The target is the minor tail protein of an unclassified Rogerhendrixvirus, or possibly one domain of it.

Target sequence: MNGAAPAAYQKLPVVVHAVQWQGDNLEVVQQFVGIMTNMDGDASTVRFEPPGAVDDEGEVIWDDGLAHLWVEANLAWLPIELGEWILKDRLGFYPCKDEMFQTTYREADL

Starting minibinder sequence: SPMTREDLYALSAEEFARLAETARRLAERLPPSARIGGFSPARIERAFKRNARRAEKGKPYDPRSFPGLSLDQQAALLEQIRRIGEALRR

All structures and binding effects here are computed, not measured.

How does a candidate carrying p.Tyr9Phe and p.Phe39Tyr compare with the starting design?

It is predicted to bind about as well, so the starting design remains the incumbent. In binder helix 1, Tyr9 rests against target Asp40, whereas Phe9, lacking the hydroxyl, rests against Met39. Binder loop position 39 makes no lasting target contact with either ring.

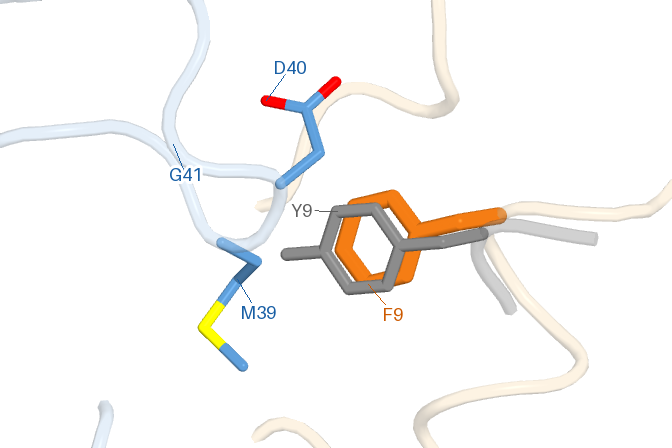
The p.Tyr9Phe site near target Met39, Asp40 and Gly41, with the old side chain gray, the new one orange and target residues blue. Dashes in these pictures mark polar contacts in a single prediction; the text follows the consensus of the predictions, so the two can differ.

Would dropping the candidate with p.Arg46Glu and p.Arg64Tyr mean missing a better binder?

No, predicted binding declines. Binder Arg46, in helix 3, pairs with target Asp63. Binder Arg64, in a loop, forms a salt bridge with target Glu49, lies against Ile61, Trp62 and Trp77, and hydrogen-bonds to Trp62 through the backbone. The candidate cannot be placed reliably, and either lost charge could contribute.

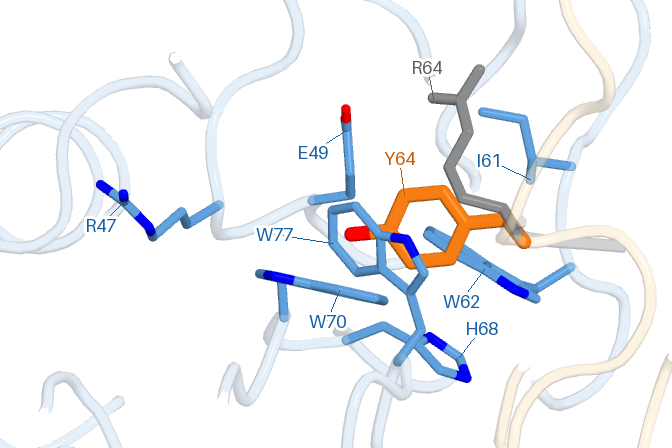
The p.Arg64Tyr site, overlaid on the earlier pose, near target Glu49, Ile61, Trp62 and Trp77.

Does p.Leu69Met leave predicted binding unchanged?

Yes, essentially, and the incumbent stays. Binder loop residue Leu69 only grazes target Ala76, and Met69 grazes Leu75 and Ala76. Such light contact probably leaves little to choose between two hydrophobic side chains.

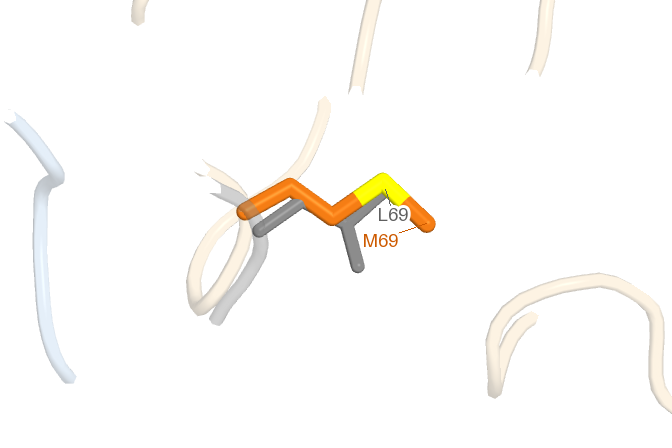
The p.Leu69Met site, with no target residue close enough to draw.

Might p.Leu78Ile be expected to weaken binding?

No, binding should be similar, and the substitution is not kept. Neither isomer at this position in binder helix 4 makes steady contact with the target.

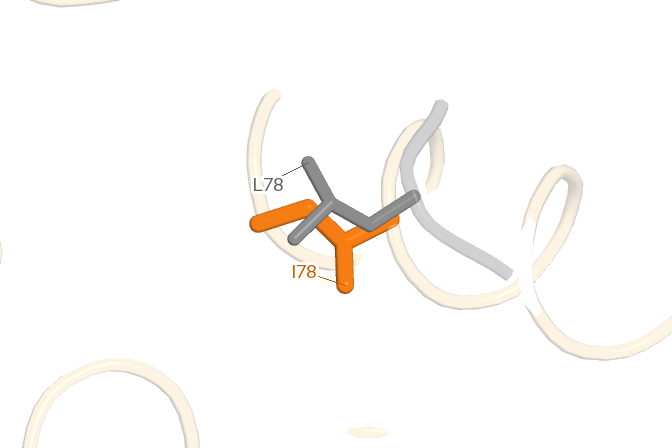
The p.Leu78Ile site, with no target residue within drawing range.

Where does p.Arg64Tyr alone land relative to the incumbent?

Below it in predicted binding. No dependable pose emerges, so this substitution is harmful even with binder Arg46 intact. Tyrosine offers a ring to the target's tryptophans, but presumably cannot replace arginine's charge pairing with Glu49.

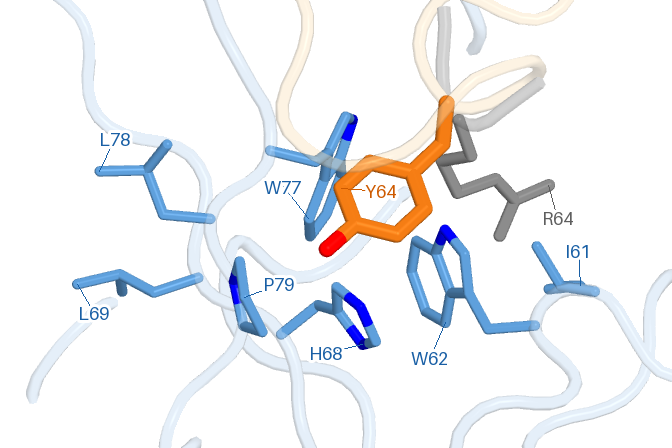
The p.Arg64Tyr substitution, overlaid on the earlier pose, near target Ile61, Trp62, His68 and Trp77.

Does p.Arg64Ile make the modelled association less stable?

Yes, it becomes less stable, and the binder's placement is again uncertain. Hydrophobicity alone seems insufficient here: arginine can lie along target Ile61, Trp62 and Trp77 while reaching Glu49, whereas isoleucine is short and uncharged.

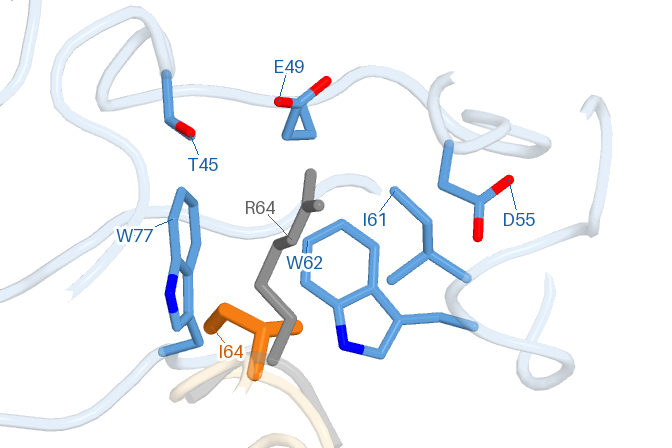
The p.Arg64Ile substitution, overlaid on the earlier pose, near target Glu49, Ile61, Trp62 and Trp77.

How does a candidate with p.Arg53Gln and p.Lys57Pro bind compared with the incumbent?

More weakly, the prediction says. In binder helix 3, Arg53 pairs with target Glu59, and Lys57 with Glu57. The candidate lacks both charges and has no trustworthy pose. Proline may also disturb the helix, and these effects cannot be separated.

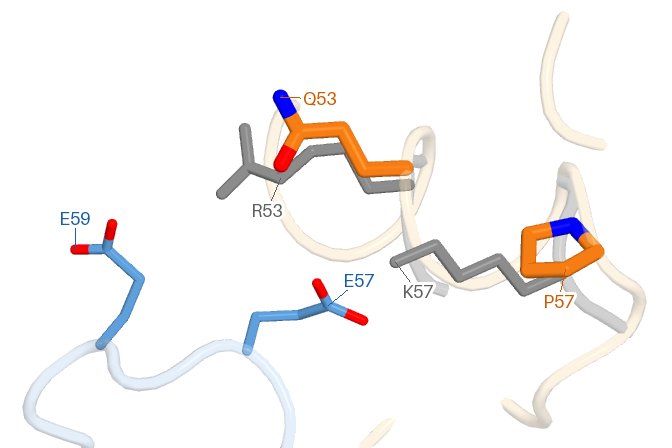
The p.Arg53Gln and p.Lys57Pro sites near target Glu57 and Glu59.

Would leaving p.Tyr9Lys off the panel mean missing a better binder?

Yes, it is predicted to bind better and becomes the incumbent. Binder Lys9 keeps tyrosine's contact with target Asp40 and adds a salt bridge, plausibly suiting this acidic surface. Binder Arg54 also gains a salt bridge to target Asp56, although binder Leu71 loses its backbone hydrogen bond with target Leu75.

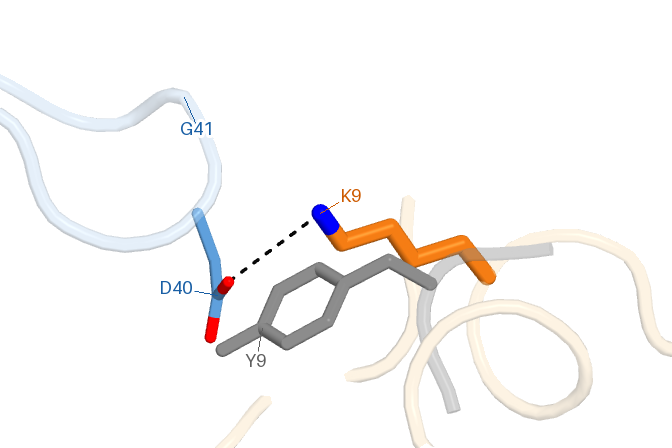
The p.Tyr9Lys substitution beside target Asp40 and Gly41.

Is predicted binding unchanged by p.Pro67Ser?

No, it goes up, and Ser67 joins Lys9 in the incumbent. Binder loop residue Pro67 sits against target Trp62 and His68. Serine gives up Trp62 but both touches and hydrogen-bonds to His68, so a small polar group appears to fit well. The backbone bond from binder Leu71 to target Leu75 returns, while the Arg54 salt bridge disappears.

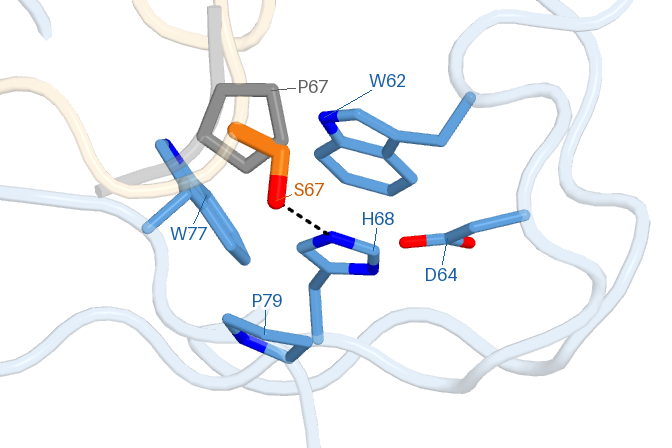
The p.Pro67Ser substitution near target Trp62, His68 and Trp77.

Might a candidate with p.Arg53His and p.Arg64Trp be expected to bind more poorly?

Yes, far poorer binding is expected. The binder gives up the arginines that pair with target Glu59 and Glu49, and no reliable pose is found. This fits the earlier losses at position 64, though tryptophan's share of the damage is unknown.

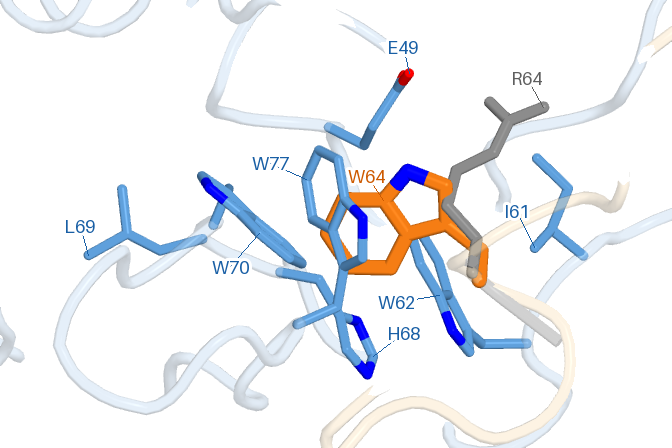
The p.Arg64Trp site, overlaid on the earlier pose, near target Glu49, Trp62 and Trp77.

Where does p.Arg50Tyr fall relative to the incumbent?

Its predicted binding falls below. Binder Arg50, in helix 3, lies against target Asp55 and Glu59 and forms a salt bridge with Asp55. Tyrosine touches Asp55, Asp56 and Glu57 and hydrogen-bonds to Asp56, while binder Arg53 switches from Glu59 to Glu57. A neutral ring apparently serves this acidic loop less well than a positive charge.

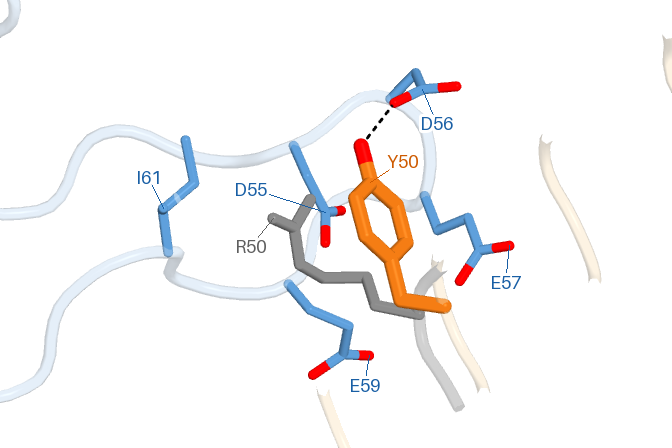
The p.Arg50Tyr substitution near target Asp55, Asp56, Glu57 and Glu59.

Do p.Lys59Arg and p.Gln74Ala together make the modelled association less stable?

No, it becomes more stable, and both enter the incumbent. Binder loop residue Lys59 pairs with target Asp56, whereas arginine, with its broader charged group, bridges Asp40 and Asp56. Position 74, in binder helix 4, has no steady target contact before or after. Binder Arg5 and Pro60 also gain contacts with target Leu75 and Met39, respectively. The double bridge is a plausible cause, but neither substitution is tested alone.

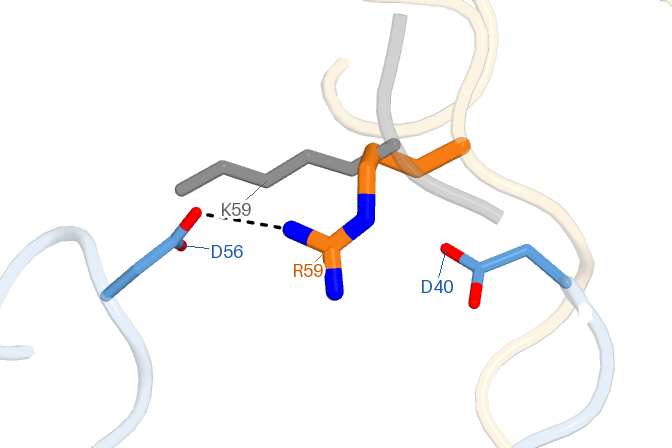
The p.Lys59Arg site with target Asp40 and Asp56.

How does a candidate with p.Lys9Arg and p.Arg43Lys compare with the incumbent?

It is predicted to bind more weakly. In the incumbent, binder Lys9 now rests on target Met39, but Arg9 finds no steady partner. Binder Arg43, in helix 3, hydrogen-bonds to the backbone of target Ile61, while Lys43 merely brushes Ile61 and Asp63. Both swaps preserve charge, suggesting that shape matters at one or both sites.

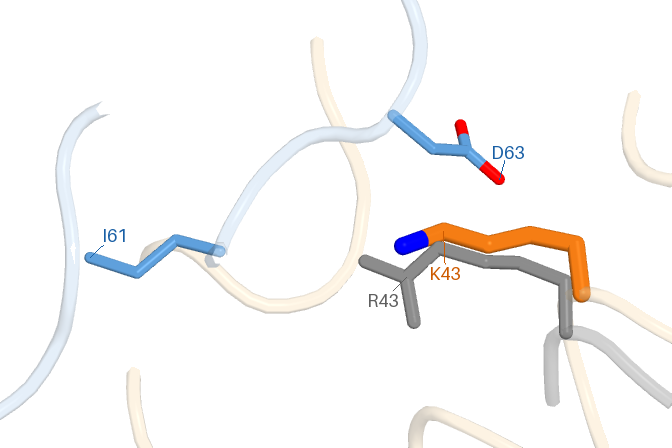
The p.Arg43Lys site near target Ile61 and Asp63.

Would discarding p.Leu71Pro mean overlooking a better binder?

No, predicted binding drops sharply. Binder Leu71, in helix 4, packs against target strand residue Leu75 and shares a backbone hydrogen bond with it. Proline loses both interactions and only grazes Met39 as the pose shifts. Its rigid ring and missing amide hydrogen probably prevent the backbone pairing.

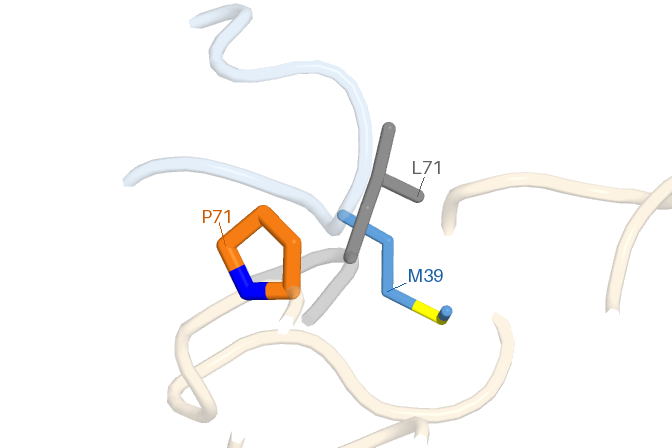
The p.Leu71Pro substitution near target Met39, with the old binder overlaid on the new pose.

Does p.Ser67Tyr leave predicted binding where it is?

No, it goes down a long way. Binder Tyr67 touches target Trp62, Asp64 and His68 but lacks serine's hydrogen bond to His68. Binder Arg5 and Pro60 lose their contacts, although Arg43 and Arg46 gain salt bridges to target Asp63. Since the compact proline is also preferred, as the size of this drop suggests, the ring may be too bulky.

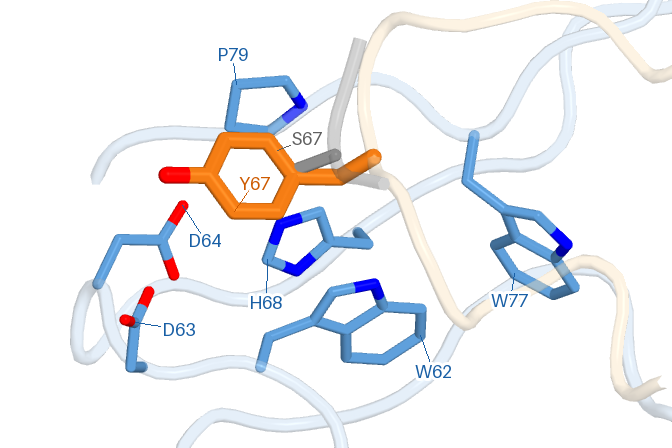
The p.Ser67Tyr substitution near target Trp62, Asp64 and His68.

Might p.Phe48Leu with p.Lys57Asn be expected to weaken binding?

Yes, poorer binding is expected. Both sit in binder helix 3, where position 48 has no steady target contact with either residue. Asn57 replaces the salt bridge to target Glu57 with a hydrogen bond, and packing against target Asp55 and Leu75 diminishes. The lost charge may be responsible, but Leu48 could also alter the binder's fold.

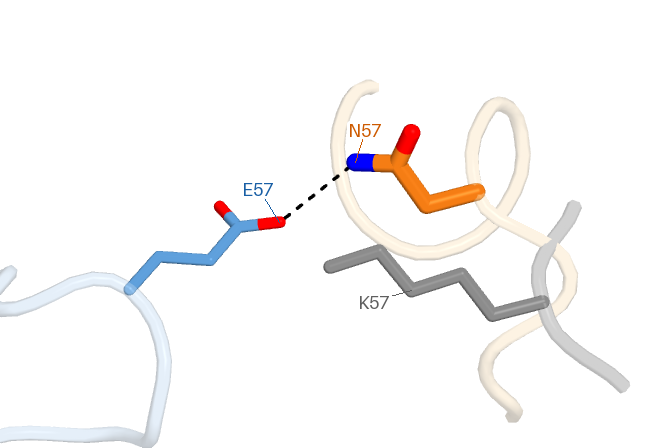
The p.Lys57Asn site beside target Glu57.

The best design overall carries p.Tyr9Lys, p.Lys59Arg, p.Pro67Ser and p.Gln74Ala. It is predicted to bind far better than the starting design, with a confidently modelled interface.

Its sequence: SPMTREDLKALSAEEFARLAETARRLAERLPPSARIGGFSPARIERAFKRNARRAEKGRPYDPRSFSGLSLDQAAALLEQIRRIGEALRR

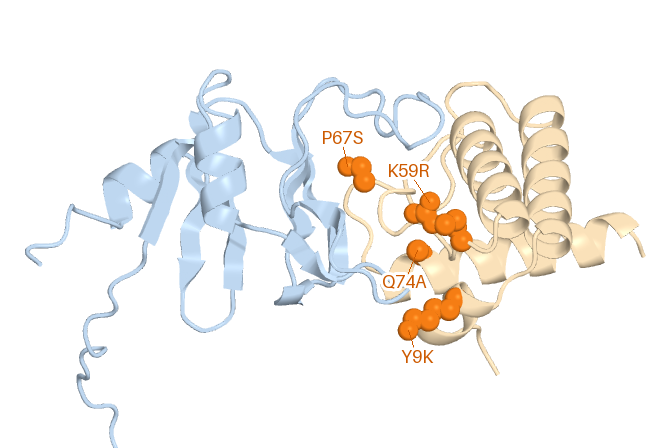
The whole final complex, with the target pale blue, the binder pale orange and side chains that differ from the start as orange spheres.

The predictions favor a binder that meets this target's acidic loops with positive charge. Binder Arg64 has the clearest support, pairing with target Glu49 while lying against Ile61, Trp62 and Trp77. Binder Arg50 serves target Asp55. Binder Arg53, Lys57 and Arg59 engage target Glu57, Glu59, Asp40 and Asp56, and Arg43 reaches the Ile61 backbone, though these four are tested only in paired substitutions. Lysine is favored at binder position 9, near target Met39 and Asp40.

Along the target's strands, the predictions favor small, polar Ser67 against His68, and backbone pairing from binder Gly68 and Leu71 to target Trp77 and Leu75. They argue against neutral replacements for the interface arginines, a bulky ring at 67, proline at 71, and treating lysine and arginine as interchangeable. Conservative changes at binder positions 69 and 78 offer no predicted gain.